# Editing an antibody Fv against the nickel chaperone HypA

The target was HypA from Pseudomonadota, a metallochaperone that helps deliver nickel to maturing hydrogenases. The binding site lay mainly on its β-strands, with smaller contributions from adjoining loops and a helix.

Target sequence: MHEQHLMQDVMRQIESVASREQAGEILRVRVWLGALSHFSAASFTEHFRRLAAGSCMQNASLELTKSEDIHHPDAQGVIIESIDVSPPVAGREDTKMTCSRSREC

Starting Fv: VH: QVQLVQSGAEVKKPGASVKVSCKASGYTYTDYEINWVRQAPGQGLEWMGWILMESGTPNYAQKVQGRVTMTADTSTSTAYMDLRSLRSDDTAVYYCARRDLLIIPGSEGGRLVWGQGTTVTVSS VL: DIVMTQTPLSLSVTPGQPASISCKSSQSLVLSSGRTRLYWYLQKPGQPPQLLIYEASNRASGVPDRFSGSGSGTDFTLKISRVEAEDVGIYYCMQDFNSPLTFGQGTKVEIK

Modelled complex:
């Protein structure tokens, strides 16, 4: 419940940034994991890769920093520290969302 | 202990290609970048791109886009950089450099750990 | 691309005297968490670069305390309080805030 819901919010925030920047792909995502978050580096990576599959985040470098500061104001959560994006794909001028891809057959 | 060992020096003619290998050892975590950086004689350091070892996904510097292919063999922990259509100004020492994607307290902040370098000489 | 500008490009230093190297980035290197993505490397003759300072101000393991890094945002400084003979080489600042990774032009330090 907590981890899956939180991951969906993280993915939505990344997609929002990518849309604002008109990105073709996400090259790198940096996430700071609070000391009291429910994520280990391994569990965050597993959730991220599962949700990123088939999207513009599929091939992104995921850099994680695990905090040990239990007194940090954000200790129970995560912080998206940065998102590196590629230029827009040629011929896709007004596409707002390039990170989510339909996988309909 | 983390070590990167690169293949030996190469002498090539213009128009040829070169493939440099970079074998990583001492790793327990498999999700890391191998960055390729070159240094022409008497010049500074120039980033050529990186490859994600786990997925094999590359990201190339614009200057070498179209002439370079970076690949990874996770079974041997070896990265490769293949540079084609060599020119004399490709003469350089080529370094691989590992950057960890997990940063924990006491770690050195995602530093690059460098291989010994591979000298590639392109001369007619 | 983030441009990294080092000054000076060359230093001749009397042994035991201080040295100071400046690095300026074309944009801030500070992540939203407050972490700074600025590194200093020393390349001794015939060797690959070796890490001196990570995240602007932290000495790497085994680096003598005569080396210190400081700075914020876009302006960074590496200081050597007393230059020794083994400190000869080329010093580079580097950023990994964005791709491509970019380096300063290098500062050659030599003993006179």
């Amino acid at each position: 419940m907590h981890e899956q819901h939180l991951m969906q919010d993280v993915m939505r925030q990344i997609e929002s940034v990518a849309s604002r920047e008109q990105a073709g792909e996400i090259l790198r995502v940096r996430v700071w994991l609070g000391a009291l978050s429910h994520f280990s580096a391994a569990s965050f990576t597993e959730h991220f890769r599962r949700l990123a599959a088939g999207s513009c985040m599929q091939n992104a470098s995921l850099e994680l920093t695990k905090s040990e500061d239990i007194h940090h104001p954000d200790a129970q959560g995560v912080i998206i520290e940065s998102i590196d994006v590629s230029p827009p794909v040629a011929g896709r001028e007004d596409t707002k969302m390039t990170c989510s891809r339909s996988r309909e057959c | 202990q983390v070590q990167l060992v690169q293949s030996g020096a190469e002498v090539k003619k213009p128009g040829a290609s070169v493939k440099v290998s970079c074998k990583a050892s001492g790793y327990t975590y498999t999700d890391y970048e191998i960055n390729w950086v070159r240094q022409a004689p008497g010049q500074g350091l120039e980033w050529m791109g990186w490859i994600l070892m786990e997925s094999g996904t590359p990201n190339y510097a614009q200057k070498v886009q179209g002439r370079v292919t970076m690949t990874a063999d996770t079974s041997t922990s070896t990265a490769y950089m293949d540079l084609r259509s060599l020119r004399s100004d490709d003469t350089a020492v080529y370094y691989c450099a590992r950057r960890d994607l997990l940063i924990i307290p006491g770690s050195e902040g995602g530093r690059l750990v460098w291989g010994q370098g591979t000298t590639v000489t392109v001369s007619s | 691309d983030i441009v990294m500008t080092q000054t000076p490009l060359s230093l001749s230093v009397t042994p035991g005297q201080p040295a100071s190297i400046s690095c300026k980035s074309s944009q801030s290197l500070v992540l939203s968490s407050g972490r700074t993505r600025l590194y200093w490397y020393l390349q001794k003759p015939g060797q690959p670069p070796q890490l001196l300072i990570y995240e602007a101000s932290n000495r790497a393991s085994g680096v003598p305390d005569r080396f210190s890094g400081s700075g914020s945002g876009t302006d960074f400084t590496l200081k050597i309080s007393r230059v020794e003979a083994e400190d000869v080489g080329i010093y580079y600042c580097m950023q990994d805030f964005n791709s491509p990774l970019t380096f300063g032009q290098g500062t050659k330090v030599e003993i006179k």

Residues were numbered sequentially along each chain, not by an antibody scheme. Binder residues are labelled VH or VL, and unlabelled residues belong to HypA. All structures and effects on binding were computed from predicted models of the interface, and none was measured.

In the starting model, CDR-H3 paired with the target backbone at L64 and K66, while CDR-L1 gathered around E81. Between them lay a charged patch formed by R28, R30 and E63. Each trial was built on the running best and compared with it.

## Trial 1

VH R99→K increased predicted affinity. In CDR-H3, both side chains formed a salt bridge with E63 while sitting near the positive charges of R28 and R30. The contacts therefore did not explain the gain, although lysine's smaller charged group may have fitted more easily beside two arginines. This variant became the running best.

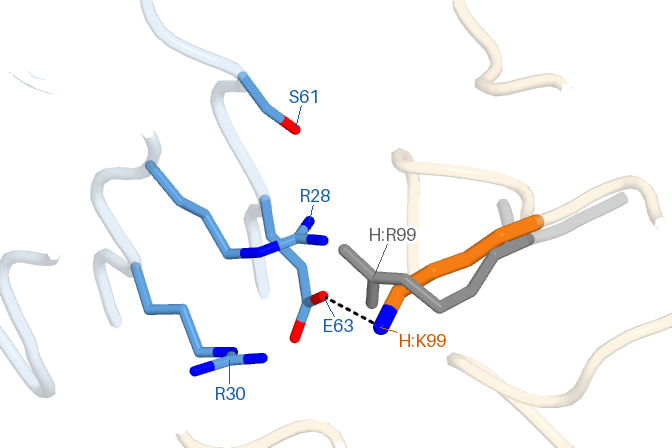
VH R99→K beside R28, R30, S61 and E63, with the old side chain in gray, the new one in orange and target residues in blue. Dashes in these pictures mark polar contacts in a single prediction; the text goes by what most predictions agree on, which may be fewer bonds.

## Trial 2

With VL L31→T, predicted affinity decreased sharply. The CDR-L1 leucine had rested against R30 and E81, and the variant could not be placed reliably on the target. Shorter, more polar threonine probably covered the aliphatic parts of those side chains less well.

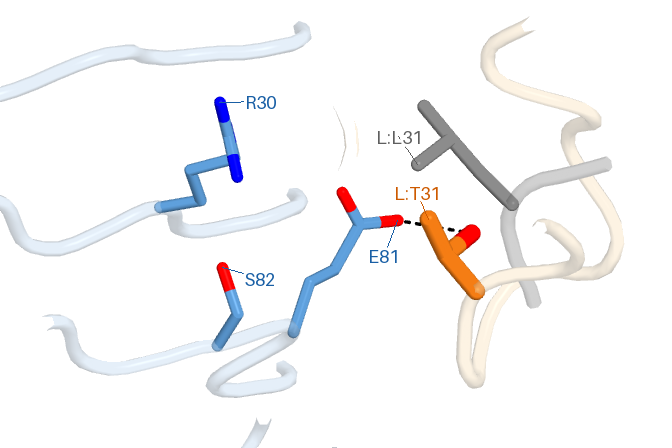
VL L31→T near R30, E81 and S82.

## Trial 3

Combining VH T57→V, VH P58→T and VH K99→R caused a large decrease in predicted affinity. No dependable binding pose emerged. In CDR-H2, VH T57 had hydrogen-bonded to N59, which valine's side chain cannot do, while VH P58 had made no consistent contact but may have shaped the loop. The third edit reversed trial 1, and the loss could not be assigned to any one change.

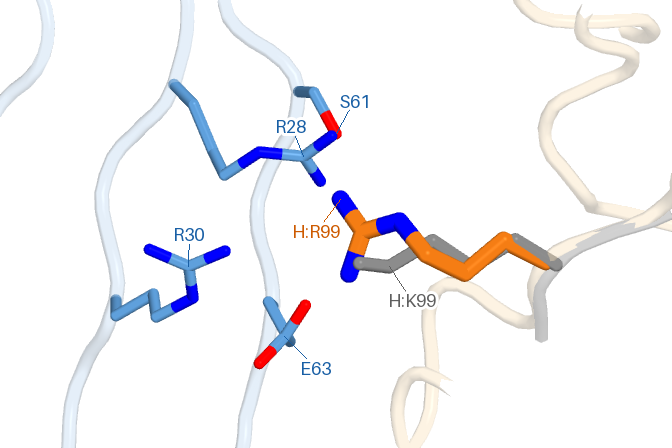
VH K99→R near R28, R30, S61 and E63, with the variant overlaid on the earlier pose.

## Trial 4

Predicted affinity decreased steeply with VH L102→V, VH I103→V and VL L31→D. VH L102 had grazed A41, T45 and L64, while VH I103 had lain against E63 and T65 and paired with the backbone of L64 and K66. The valines trimmed this hydrophobic surface, and the aspartate put a negative charge where leucine had met E81. Any of these might explain why the model found no reliable pose.

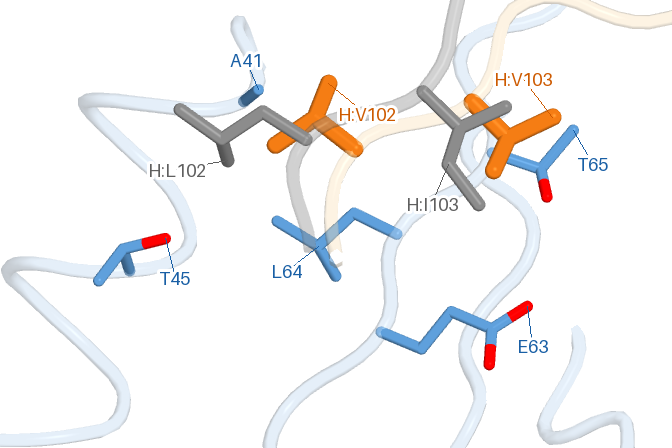
VH L102→V and VH I103→V with A41, T45, E63, L64 and T65.

## Trial 5

VH K99→R, VH E108→D and VL R35→Y together decreased predicted affinity. The Fv adopted a different pose, in which VH R99 bonded to the P73 backbone and D74 instead of E63. VL R35 had formed a hydrogen bond with T65 and a salt bridge with E81, whereas the tyrosine found no stable partner. VH position 108 had none before or after. Losing the CDR-L1 charge plausibly loosened the original pose, but that edit was not isolated.

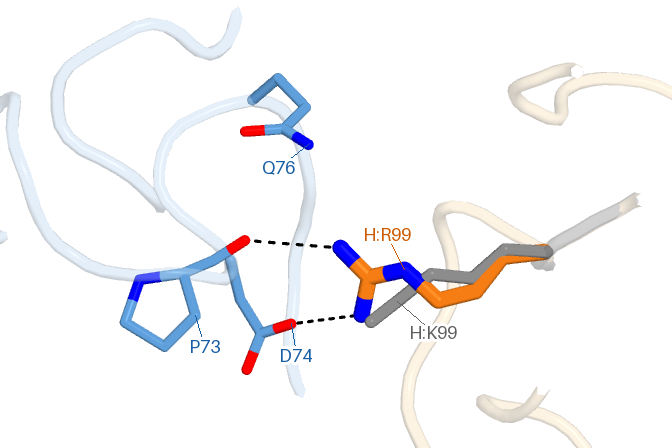
VH K99→R near P73, D74 and Q76, with the previous binder overlaid on the variant's pose.

## Trial 6

The single edit VH E33→D decreased predicted affinity. The CDR-H1 glutamate had formed both a salt bridge with R28 and a hydrogen bond with S61. Aspartate kept only the salt bridge, suggesting that it was too short to serve both partners.

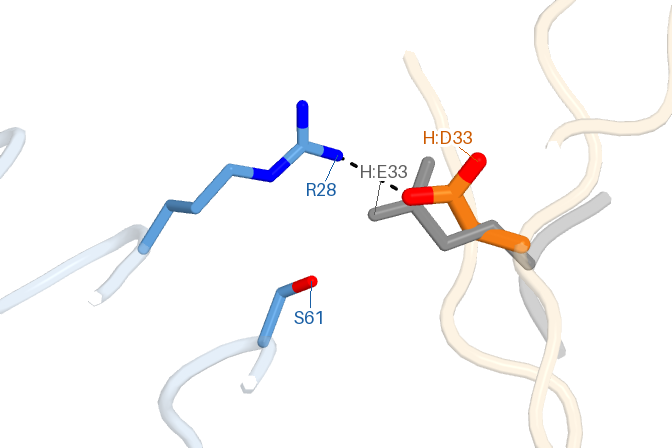
VH E33→D beside R28 and S61.

## Trial 7

A large decrease in predicted affinity followed VL D96→S. This CDR-L3 aspartate had held R30 through a salt bridge and a backbone hydrogen bond, and the serine variant had no well-defined pose. Pairing with R30 apparently outweighed the aspartate's proximity to the similarly charged E63.

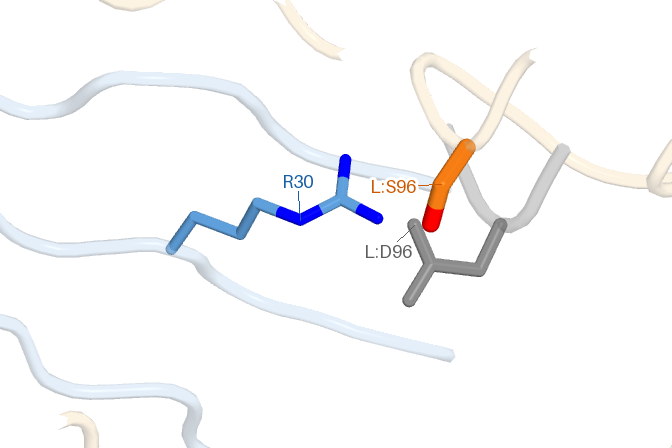
VL D96→S beside R30.

## Trial 8

With VH D31→N, VL L31→H and VL S99→T, predicted affinity decreased greatly. VH D31 had only brushed T45, and VL S99 had hydrogen-bonded to D84. The model could not settle on a pose, so the new contacts were unknown. Trial 2 made the loss of VL L31 against R30 and E81 a likely contributor, without excluding the other edits.

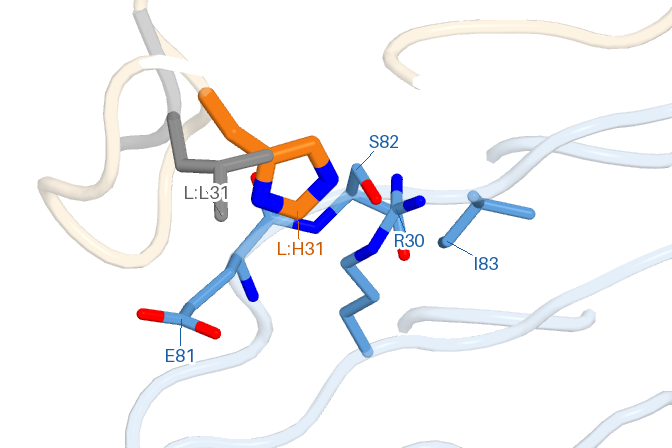
VL L31→H near R30, E81, S82 and I83, with the variant overlaid on the earlier pose.

## Trial 9

Predicted affinity increased with VL N98→Q and VL S99→T. In CDR-L3, the glutamine touched D84 as lightly as the asparagine had. The threonine kept serine's hydrogen bonds to D84 and added contact with L27, plausibly through its extra methyl group, although the two edits were not separated. Elsewhere, VH T57 lost its hydrogen bond to target N59, and VH N59 lost contact with L27. Both edits entered the running best.

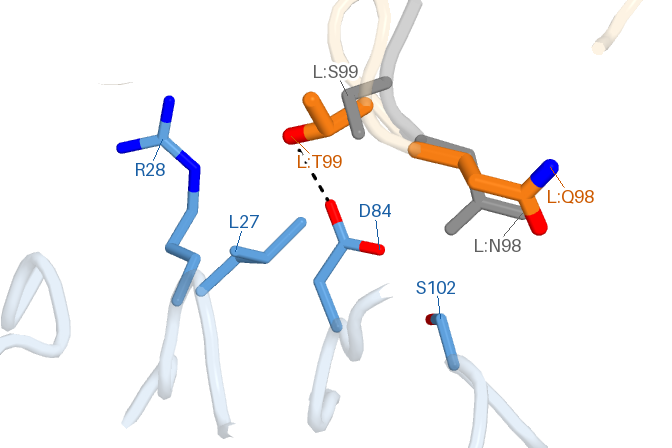
VL N98→Q and VL S99→T near L27, R28 and D84.

## Trial 10

VH L52→D, VH T57→V and VH K99→R produced a steep decrease in predicted affinity. The pose changed, and CDR-H2 gave up the contacts of VH L52 with S61 and VH T57 with N59. The aspartate only skimmed H38 and Q76, the valine had no regular partner, and the arginine bonded to the P73 backbone. Placing a charge where leucine had covered S61 may have disfavored the original arrangement.

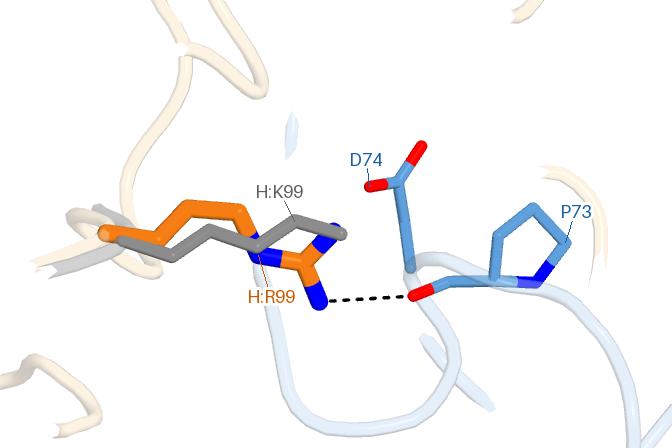
VH K99→R near P73 and D74, with the previous binder overlaid on the variant's pose.

## Trial 11

On its own, VH T57→V left predicted affinity essentially unchanged. Valine, similar in shape to threonine, rested against N59 in the same way. The hydroxyl had already lost its hydrogen bond in trial 9 and appeared dispensable, so this edit alone was unlikely to explain trial 10. It was not carried forward from this trial.

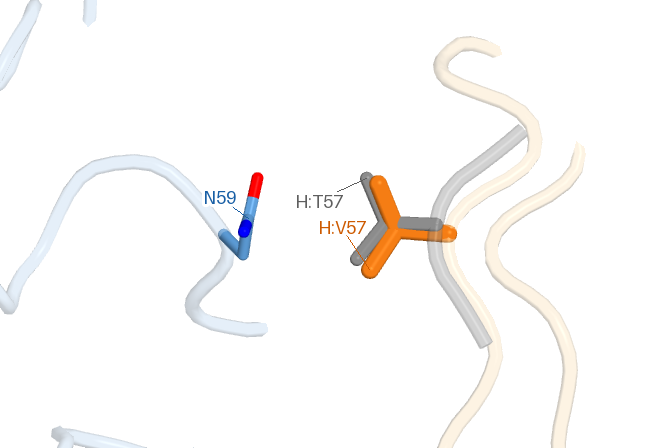
VH T57→V beside N59.

## Trial 12

Predicted affinity decreased when VH L52→D, VH K99→R and VL L101→F were combined. The Fv again shifted, with VH D52 hydrogen-bonding to H38 and Q76, and VH R99 to the P73 backbone alongside a salt bridge with D74. The phenylalanine lay against P73, whereas VL L101 had made no lasting contact. These new interactions apparently did not make up for leaving S61 and E63.

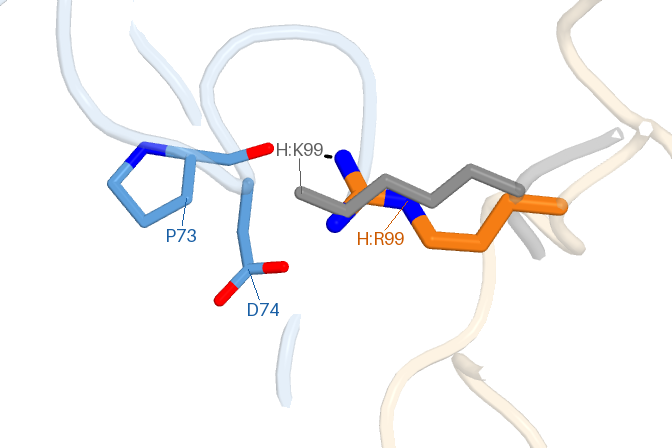
VH K99→R near P73 and D74, with the previous binder superposed on the variant's pose.

## Trial 13

The CDR-H2 edits VH L52→D, VH S55→T and VH T57→V strongly decreased predicted affinity. In an altered pose, the aspartate contacted Q76 instead of S61, VH position 55 gained contact with H38, and the valine was away from N59. Every variant carrying VH D52 had now moved, this one despite retaining VH K99. That pattern implicated the aspartate, though it was never tested alone.

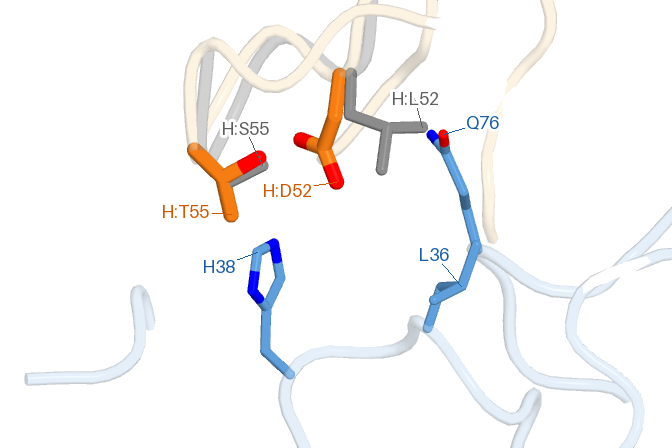
VH L52→D and VH S55→T near L36, H38 and Q76, with the previous binder overlaid on the variant's pose.

## Trial 14

VH T57→V, VH D100→P and VL F97→R jointly increased predicted affinity. The valine stayed against N59, and VL R97 kept the backbone hydrogen bond to R30 that phenylalanine had made. VH P100 lightly touched E63, where the aspartate had had no consistent contact. VH P105 shifted from K66 and S67 to E68, and VL T99 added packing against D84.

Because the valine had been neutral alone, the gain probably came from one or both of the other edits. Proline may have stiffened CDR-H3 while removing a negative charge near E63, but this was not tested separately. All three edits joined the running best.

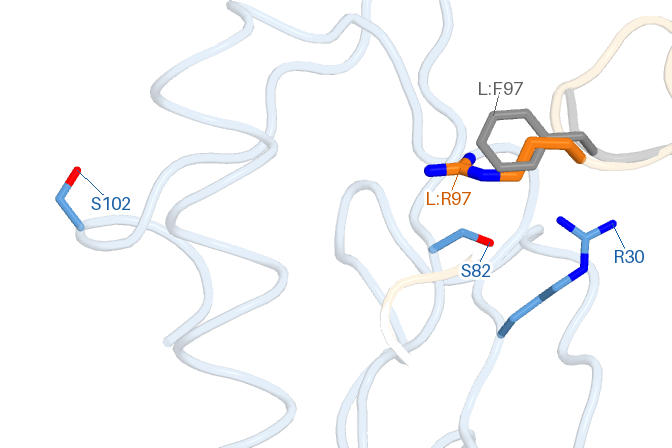
VL F97→R near R30 and S82.

## Trial 15

Pairing VH K99→R with VL L31→T decreased predicted affinity. The arginine restored a salt bridge with E63 that the lysine no longer made in the running best, but it remained close to R28 and R30. The threonine still touched E81 and lost leucine's contact with R30. The direction agreed with trials 1 and 2, and the restored salt bridge was evidently not enough to compensate.

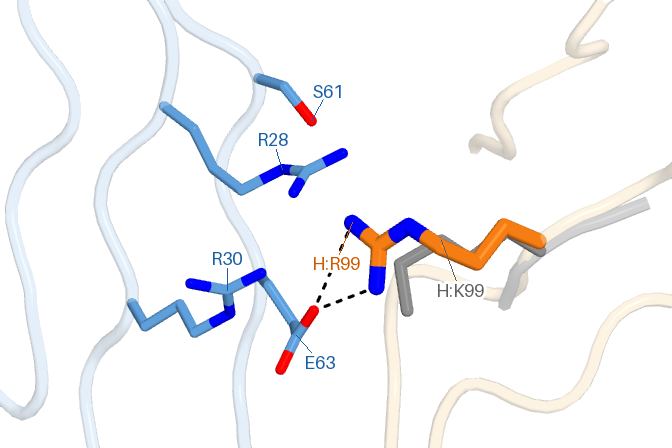
VH K99→R beside R28, R30, S61 and E63.

## Trial 16

Predicted affinity decreased substantially with VH R111→M and VL S32→P. VH position 111 had no stable target contact in either form. In CDR-L1, the serine had hydrogen-bonded to the backbone of I80 and E81, using both its side chain and its main chain. Proline, which has neither a hydroxyl nor a backbone NH, merely rested against E81. Those lost bonds were the likelier cause, though an indirect effect of the methionine remained possible.

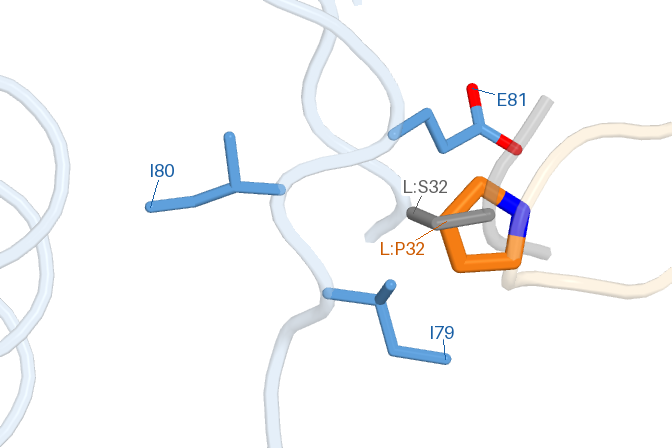
VL S32→P beside I79, I80 and E81.

## Trial 17

VL R35→H and VL T99→W led to a large decrease in predicted affinity. The Fv took another pose, in which the histidine lacked arginine's contacts with T65 and E81. The tryptophan only grazed P73, whereas threonine had contacted L27 and hydrogen-bonded to D84. A shorter, mostly neutral histidine and a bulky tryptophan could each have disrupted the original fit.

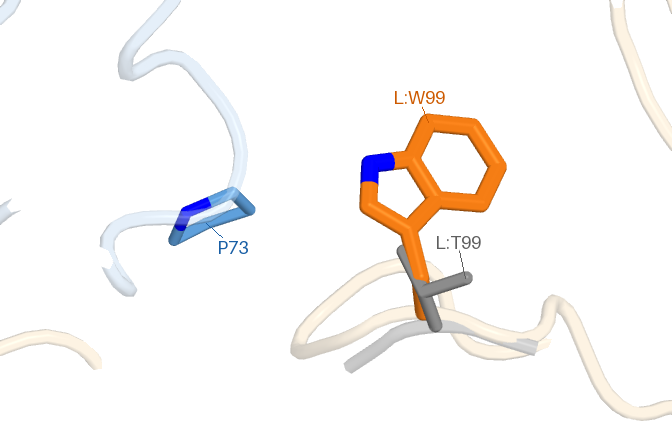
VL T99→W near P73, with the previous binder overlaid on the variant's pose.

## The best design

The design from trial 14 was the best overall, with a confidently modelled interface and a large increase in predicted affinity over the start. It carried VH T57→V, VH R99→K, VH D100→P, VL F97→R, VL N98→Q and VL S99→T.

Final Fv: VH: QVQLVQSGAEVKKPGASVKVSCKASGYTYTDYEINWVRQAPGQGLEWMGWILMESGVPNYAQKVQGRVTMTADTSTSTAYMDLRSLRSDDTAVYYCARKPLLIIPGSEGGRLVWGQGTTVTVSS VL: DIVMTQTPLSLSVTPGQPASISCKSSQSLVLSSGRTRLYWYLQKPGQPPQLLIYEASNRASGVPDRFSGSGSGTDFTLKISRVEAEDVGIYYCMQDRQTPLTFGQGTKVEIK

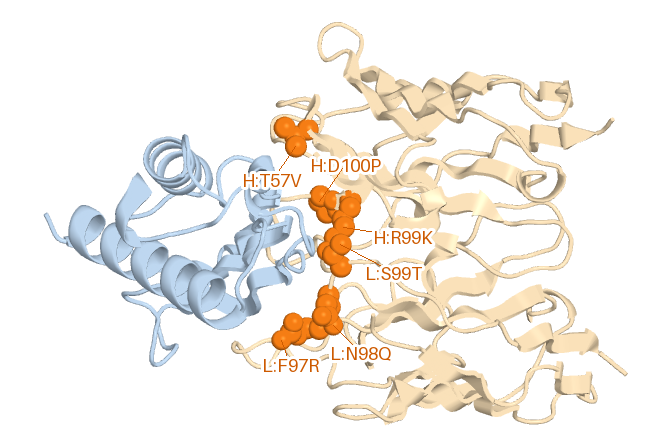
The whole final complex, with HypA in pale blue, the Fv in pale orange and side chains that differ from the start as orange spheres.

## What the predictions favored against HypA

The predictions favored acidic partners for the target's arginines: a glutamate at VH 33, long enough to reach both R28 and S61, and an aspartate at VL 96 for R30. Beside this patch, lysine was preferred to arginine at VH 99, while VL R37 supplied a salt bridge to E63.

Around E81, the favored arrangement was leucine at VL 31, hydrogen-bonding serines at VL 32 and 33, and arginine at VL 35. A small hydroxyl-bearing residue at VL 99 suited D84, with threonine also reaching L27. In CDR-H3, hydrophobic VH L101, L102 and I103 covered the E63–T65 stretch and A41, supported by backbone pairing with L64 and K66. VH W50 and L52 lay over S61, and VH 57 accepted threonine or valine against N59.

The clearest changes to avoid, each tested alone, were shortening VH E33, neutralizing VL D96 and replacing VL L31 with threonine. Combined edits also argued, less directly, against aspartate at VH 52, valines at VH 102 and 103, proline at VL 32, aromatic residues at VL 35 and tryptophan at VL 99. Every variant that moved toward H38, P73 or Q76 had lower predicted affinity, so the models favored refining the original strand contacts over gaining new ones elsewhere.